A tryptophan sits near the end of a helix in this target, its broad indole ring marking one edge of the binding site. Along the same helix lie small alanines, a methionine, a threonine and several charged side chains. The target is a protein from Pseudomonadota containing the putative catalytic core domain of the NTP pyrophosphohydrolase MazG.

Target sequence: MINNEQHNTPVSVTPTDSFQSCVQPWMMACFGAKISADGAERNHRFLEESLELVQACGCTASEAHQLVDYVYGRPVGERAQEVGGVMVTLAALCLAQGLDMQAAGEMELARIWTKVEAIRAKQAAKPKHSPLPAAIPQMAPGSTP

The starting design is a 63-residue minibinder: VRLSASSLRALRLFLERGQDGNADFEATLARFFARRGHAELFAEIAELNRRGEFSEAVIERYA

Modelled complex:
Amino acid sequence: MINNEQHNTPVSVTPTDSFQSCVQPWMMACFGAKISADGAERNHRFLEESLELVQACGCTASEAHQLVDYVYGRPVGERAQEVGGVMVTLAALCLAQGLDMQAAGEMELARIWTKVEAIRAKQAAKPKHSPLPAAIPQMAPGSTP
Amino acid sequence: VRLSASSLRALRLFLERGQDGNADFEATLARFFARRGHAELFAEIAELNRRGEFSEAVIERYA
Repeated sequence: MINNEQHNTPVSVTPTDSFQSCVQPWMMACFGAKISADGAERNHRFLEESLELVQACGCTASEAHQLVDYVYGRPVGERAQEVGGVMVTLAALCLAQGLDMQAAGEMELARIWTKVEAIRAKQAAKPKHSPLPAAIPQMAPGSTP
Repeated sequence: VRLSASSLRALRLFLERGQDGNADFEATLARFFARRGHAELFAEIAELNRRGEFSEAVIERYA
């Protein structure tokens, strides 16, 4: 019953309420501005978590390697368009898996707020410029289970 | 009221981790429930938790 009862009116719609904007304070608490804005680090953490997701959904390492060769053998796309493609295909994957994409993201954000101190400790110990994650923060996006 | 599976999982996460007193964790769950029209329900749950009265039995009322 919940989904239709806000009388089809969002509770509140402001820039500070978007999921994207809610992630920023957590990023700042864990990493500060420099590491948060590091493009290579953001690429590495996003790709790692994306691979963990499809692995959990049955994608094999062989399939992933084939897709890497396919993607990097093609012209580079436009960043904003590719963001849209990621959002559409993530939603489609969630539909196929019976998952609520929005709820999963919000619940994970809540959970990793409990891990800020552990993540900060791991970041302080991490070798610079590694594509691999820090050794521990399994609760952070981009960490291994 | 009957909550979705996602909302029940969120309550169980709160049961597991809500004792830590982490304000950002609690605020994030409050937004989760507010977006689903359950702000007052979560406020009551958070109050019960502060009194040590939040439990699986409370969650089961909404299953």

All structures and binding changes described here are a computational model's predictions, and none has been observed in an experiment.

The binder meets the target with two helices and the loop between them, which passes that tryptophan, the target's Trp113. Each round mutates the best design so far and is compared with it. Mutations always refer to the binder.

Round 1 tries R35N. In the binder's second helix, Arg35 forms a salt bridge with the target's Glu106 and a hydrogen bond to the backbone of its Asp17. The prediction flags a possible loss of affinity. The variant has no reliable bound pose, but short, neutral asparagine probably cannot replace either arginine's reach or its charge. Arg35 stays.

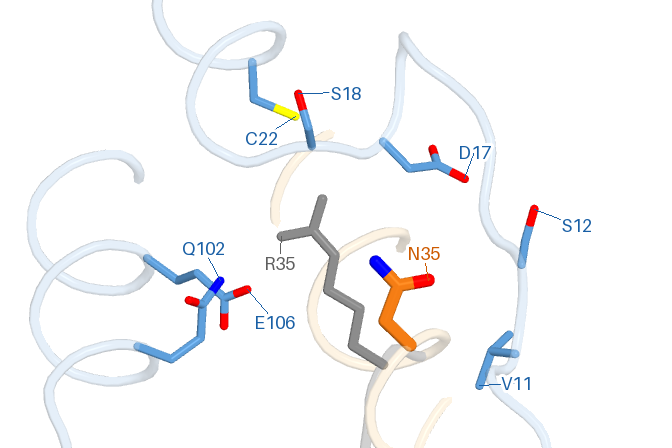
R35N laid onto the earlier design's pose near target Asp17 and Glu106, with the old side chain gray, the new one orange and target residues blue. Each close-up shows one of several predicted models, with close polar atoms joined by dashes; the description keeps to bonds found in a majority of the models.

Round 2 makes D24Q in the same helix, where the binder's Asp24 rests against the target's Trp113. The model says this weakens the interface. It cannot place the variant with confidence, so there are no contacts to explain the result, and the starting design stands.

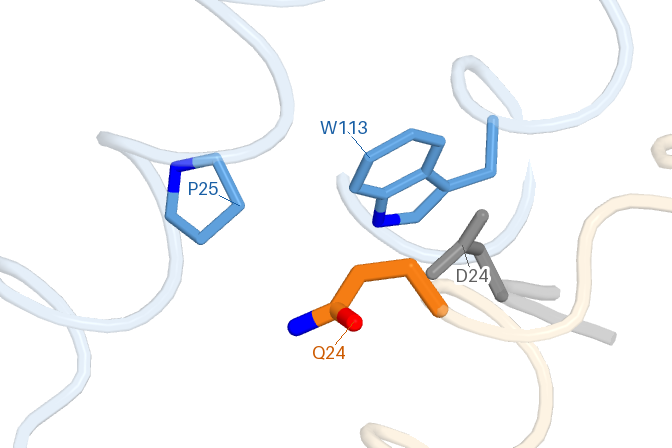
D24Q laid onto the earlier design's pose, beside target Pro25 and Trp113.

Round 3 combines two mutations, R9D/D20E. Arg9, in the binder's first helix, lies against the target's Met107, while Asp20, in the binder's loop, has no steady partner. This variant is predicted to bind far more strongly than the starting design, and both mutations carry forward. The new Asp9 still meets Met107, and Glu20 just grazes the target's Thr114. Trading a positive charge for a negative one may suit a target helix bearing Arg111 and Lys115, but neither mutation can be credited alone.

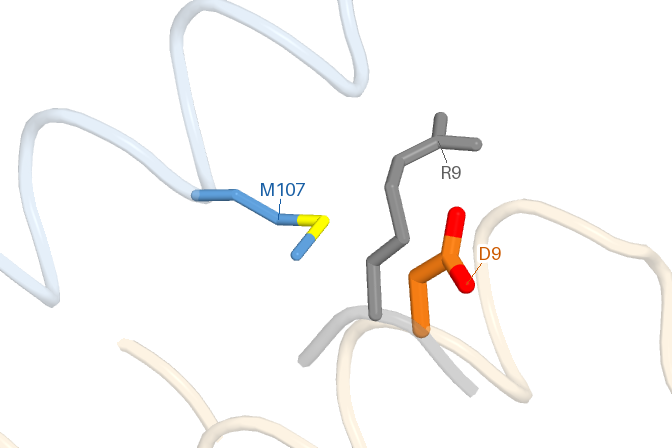
The R9D mutation beside target Met107.

Round 4 tests F25G. The binder's Phe25 lays its ring over the target's Ala110 and Thr114. Think of this one as a large downgrade to predicted binding. No dependable pose emerges. Glycine presumably leaves a hole where the ring sat, and its flexibility may also loosen the second helix.

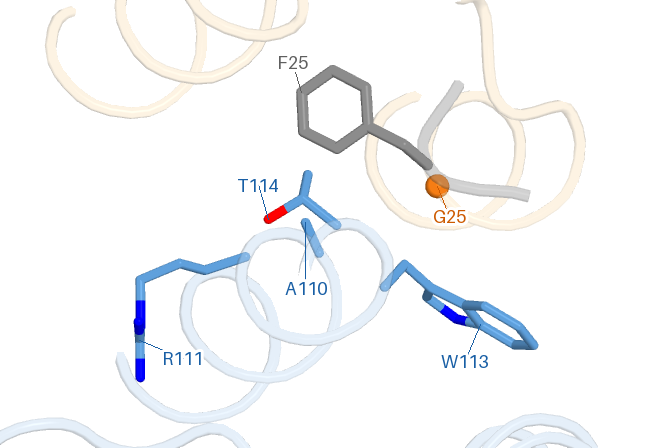
F25G with target Ala110, Arg111, Trp113 and Thr114.

Round 5 returns to D24Q, now with R9D/D20E in place and the binder's Asp24 still against the target's Trp113. As a result of the mutation, predicted affinity rises, and Gln24 joins the best design so far. Glutamine touches the same tryptophan, and its longer, neutral side chain may lie more comfortably on the ring. That cannot be the whole story, given round 2. The effect seems to depend on the rest of the binder, in a way the contacts do not explain.

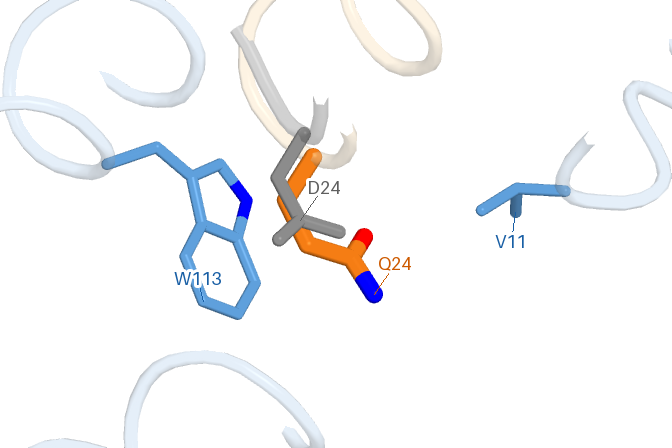
D24Q beside target Val11 and Trp113.

Round 6 introduces R36Y, replacing a binder arginine that makes its own salt bridge with the target's Glu106. In terms of modelled binding, this leaves the variant far inferior to the best design so far. Its placement is uncertain, but tyrosine cannot supply the positive charge, and its rigid ring may fit poorly where a flexible chain lay.

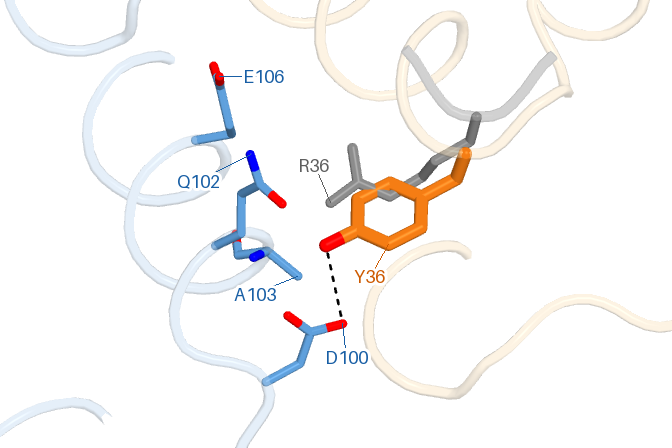
R36Y with target Asp100, Gln102, Ala103 and Glu106.

Round 7 changes two neighbors with R31K/F32I. The binder's Arg31 touches the target's Cys22, and its Phe32 covers the target's Ala103, Glu106 and Met107. The prediction flags a possible large loss of affinity, and offers no trustworthy pose. Lysine keeps the charge but shortens the reach, while isoleucine replaces a flat ring with a branched chain. Either mutation, or both, could be responsible.

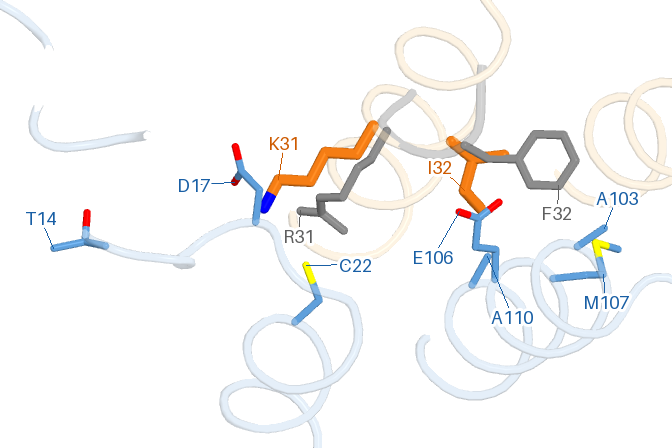
R31K/F32I near target Cys22, Ala103, Glu106 and Met107.

Round 8 tries Q24A, shortening the binder's glutamine that leans on the target's Trp113. According to the model, the interface weakens. Alanine still reaches the tryptophan, but a lone methyl group probably covers less of the indole than glutamine does. Gln24 is kept.

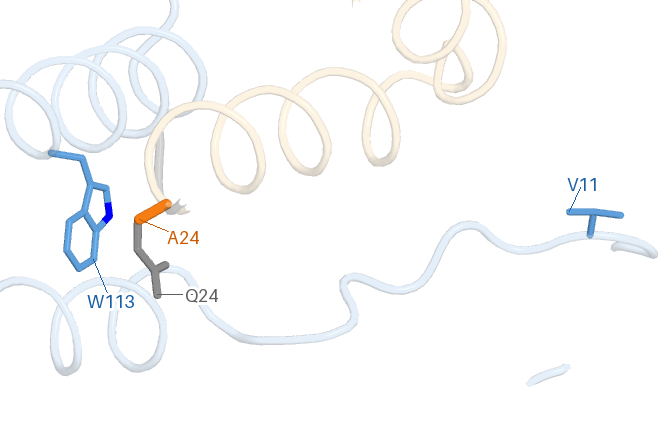
Q24A beside target Val11 and Trp113.

Round 9 makes F25P, again replacing the binder's ring over the target's Ala110 and Thr114. When evaluated, this variant is predicted to bind far more weakly than the best design so far. The model finds no convincing way to seat it. Like glycine, proline gives up the aromatic surface, and it also lacks the backbone NH that a helix uses for hydrogen bonding. Lost packing and a disturbed helix are both plausible causes.

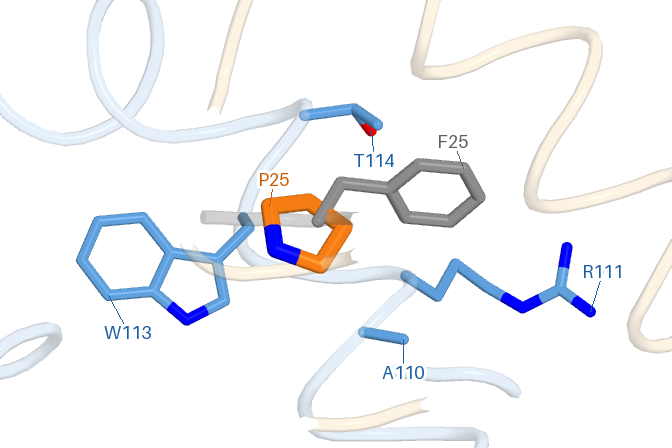
F25P with target Ala110, Arg111, Trp113 and Thr114.

Round 10 tests F32Y, adding a hydroxyl to the binder's ring that spans the target's Ala103, Glu106 and Met107. Count this as a downgrade to computed binding. Tyrosine keeps the contacts with Ala103 and Glu106 but misses Met107. A polar hydroxyl may be awkward to accommodate in a spot that otherwise suits a plain hydrocarbon ring.

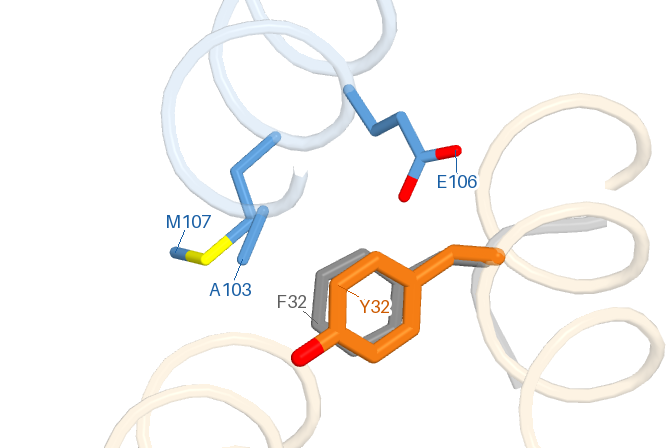
F32Y against target Ala103, Glu106 and Met107.

Round 11 moves to the binder's loop with N22F. Asn22 there forms a hydrogen bond with the backbone of the target's Trp113. With this mutation, predicted affinity falls sharply. Phenylalanine settles against the target's Thr114, but its side chain cannot make the hydrogen bond. The small amide probably pins the loop to the target in a way that extra bulk does not replace.

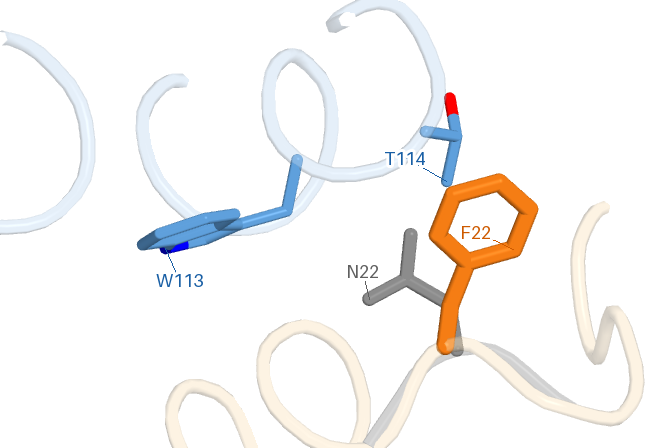
N22F beside target Trp113 and Thr114.

Round 12 tries R17T in the first helix. The binder's Arg17 lies against the target's Thr114 and hydrogen bonds to it, but also sits near the positive charge of the target's Lys115. As far as predicted binding goes, the variant is about on par with the best design so far, and Arg17 remains. Threonine still touches Thr114. Relief from charge repulsion may roughly cancel the loss of the hydrogen bond.

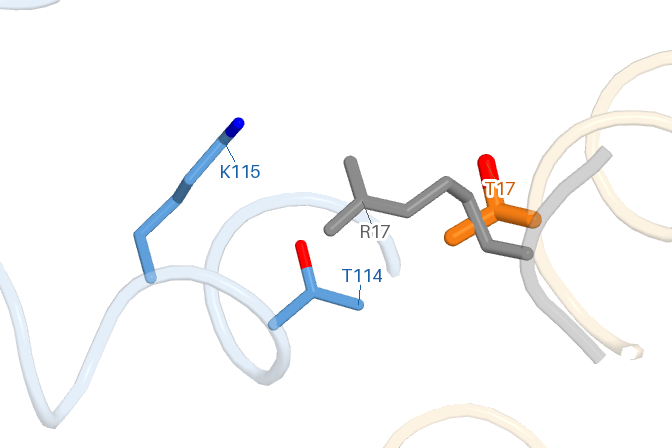
R17T beside target Thr114 and Lys115.

Round 13 tries R17Y, replacing the same binder arginine next to the target's Thr114 and Lys115. The prediction flags a possible gain in affinity, and Tyr17 is carried forward. Its ring rests on the target's Arg111 and Thr114, and it forms a hydrogen bond with Lys115. Tyrosine seems to remove the repulsion as threonine does, while adding surface and turning the lysine into a partner.

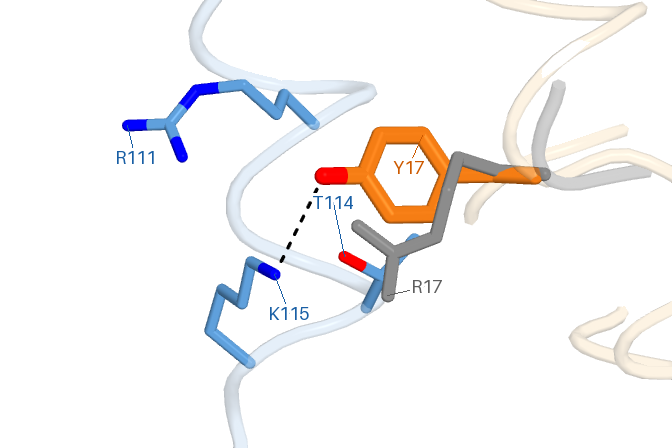
R17Y with target Arg111, Thr114 and Lys115.

Round 14 repeats F32Y on the design that now carries Tyr17, with the binder's Phe32 still spanning the target's Ala103, Glu106 and Met107. The model again reports a weaker interface. This time tyrosine keeps those contacts, and the binder's Arg36 gains one with Ala103, but its Tyr17 slips off the target's Arg111. Losing Met107 is therefore unlikely to be the common cause. The cost of housing the hydroxyl would fit both rounds.

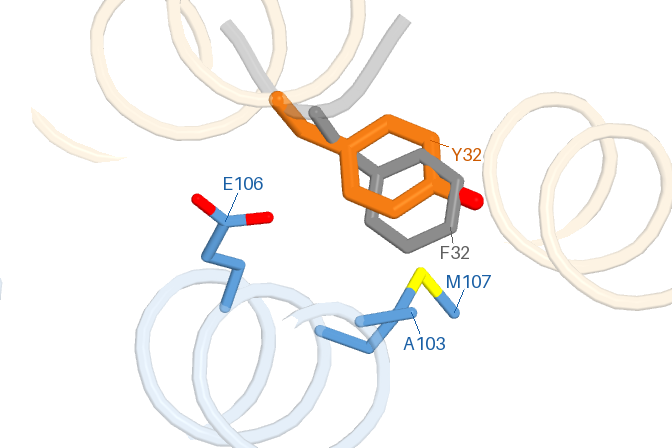
F32Y with target Ala103, Glu106 and Met107.

Round 15 makes Y17G, removing the binder's side chain that meets the target's Arg111, Thr114 and Lys115. On evaluation, this variant is expected to bind far more weakly than the best design so far. Glycine holds no lasting contact with the target, whereas arginine, threonine and tyrosine all reach at least Thr114. That lost packing, perhaps with a less stable helix, likely explains the drop.

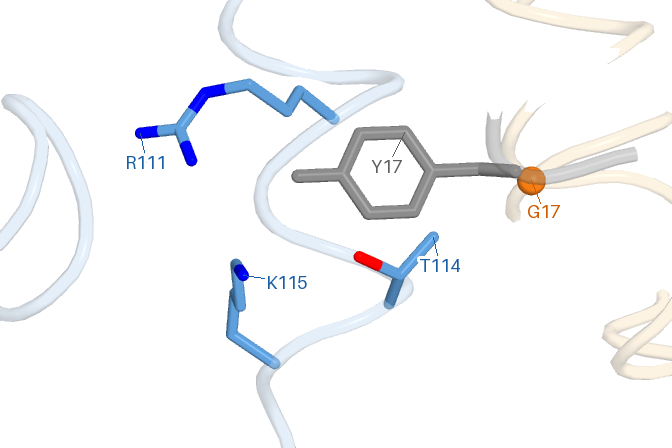
Y17G with target Arg111, Thr114 and Lys115.

Round 16 tests R36M, at the binder's arginine paired with the target's Glu106. Read this as a downgrade to predicted binding. Methionine only brushes the target's Ala103, and the binder shifts. Its Leu13 picks up the target's Ala110 and Thr114, and its Gln24 reaches the target's Pro25. Meanwhile, the binder's Asp9 and Leu13 leave the target's Met107, and its Tyr17 leaves the target's Arg111. Methionine and tyrosine both lack the charge, which suggests that the salt bridge helps hold the binder in position.

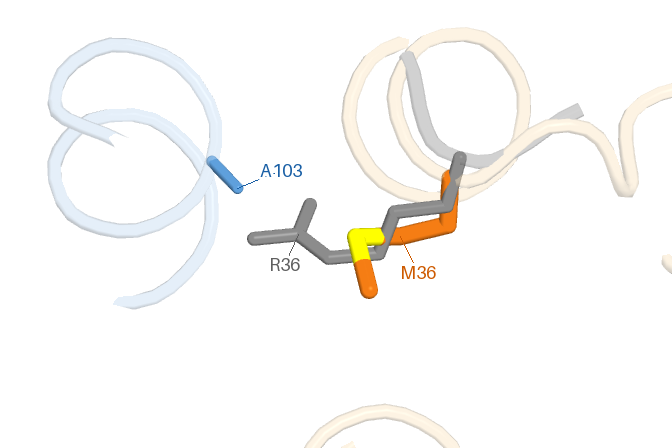
R36M near target Ala103, with the old binder laid onto the new pose.

Round 17 revisits Q24A, now alongside Tyr17, trimming the binder's glutamine on the target's Trp113. The result is a loss of computed affinity. Alanine still touches the ring, and the binder's Arg36 adds a contact with the target's Ala103. As in round 8, the smaller side chain probably offers the tryptophan too little surface.

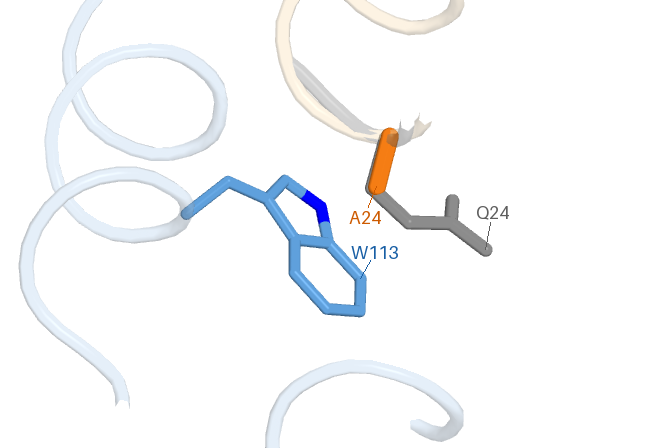
Q24A beside target Trp113.

Round 18 introduces D9Y, where the binder's Asp9 meets the target's Met107. For binding the target, the model rates this variant far below the best design so far. Tyrosine still contacts Met107, but the binder's Leu13 loses that methionine and its Tyr17 loses the target's Arg111. The bulky ring may nudge the first helix out of place, and the missing negative charge may matter too.

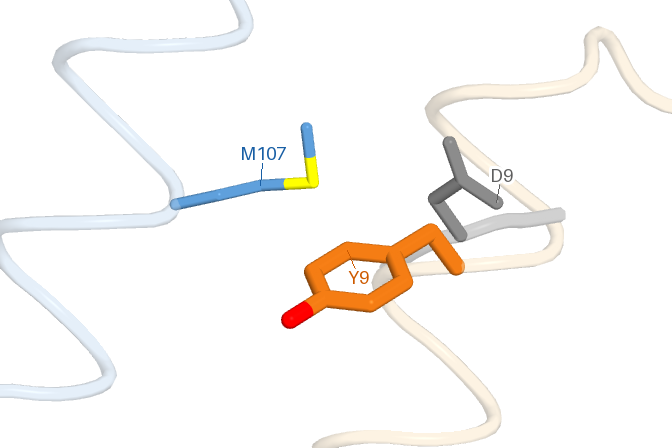
D9Y beside target Met107.

Round 19 tries F32L, replacing the binder's ring over the target's Ala103, Glu106 and Met107. The prediction flags a possible steep loss of affinity. Leucine retains only Glu106. The binder's Leu13 gains the target's Ala110, and its Phe25 and Thr28 press against the target's Trp113. However, its Asp9 and Ala10 come away from the target's Met107, and its Tyr17 from the target's Arg111. Being hydrophobic is apparently not enough here, and the patch seems to need the breadth of a flat ring.

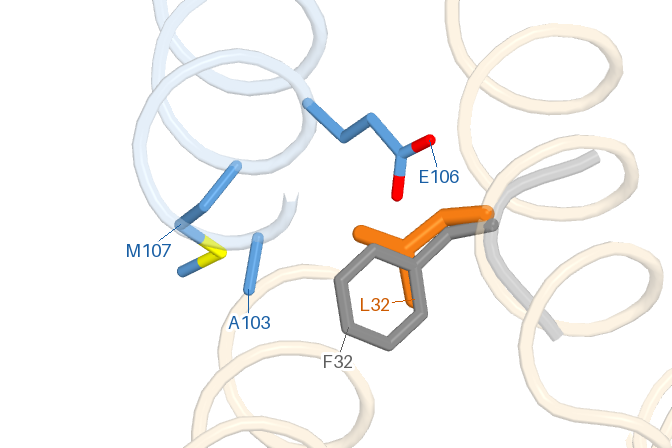
F32L against target Ala103, Glu106 and Met107.

The best design overall comes from round 13. It carries R9D/R17Y/D20E/D24Q, has a confidently modelled interface, and is predicted to bind far better than the start.

Final sequence: VRLSASSLDALRLFLEYGQEGNAQFEATLARFFARRGHAELFAEIAELNRRGEFSEAVIERYA

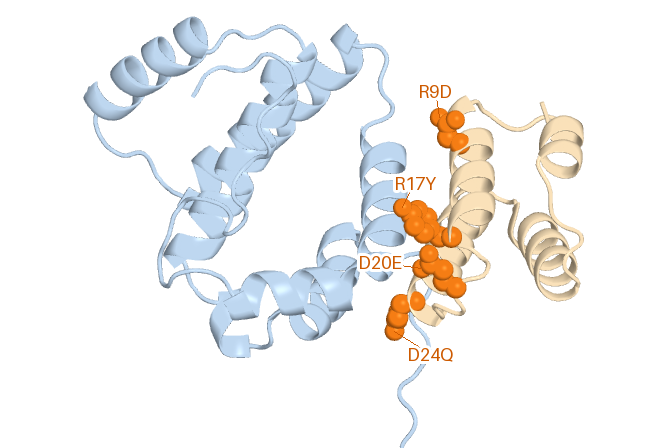
The whole final complex, with the target pale blue, the binder pale orange and the side chains that differ from the start as orange spheres.

Against this target, the predictions favor a binder whose second helix lays aromatic rings over the target's small alanines: Phe25 on the target's Ala110 and Thr114, and Phe32 across its Ala103, Glu106 and Met107. Beside these, they favor long, positive side chains, with the binder's Arg35 and Arg36 both paired to Glu106. At the target's Trp113, they favor the binder's Asn22 for a hydrogen bond to the backbone and its Gln24 against the ring, although glutamine comes out ahead of aspartate only with R9D/D20E present.

On the binder's first helix, the predictions favor tyrosine at position 17, where it can both cover the target's Arg111 and Thr114 and hydrogen bond to its Lys115. They also favor the binder's Asp9 together with Glu20 in the loop, a pair whose separate contributions remain unresolved. They argue against glycine at binder positions 17 and 25, proline at 25, bulky rings at 9 and 22, alanine at 24, and neutral replacements at 35 and 36. At position 32, even tyrosine and leucine, close relatives of phenylalanine, are predicted to cost affinity.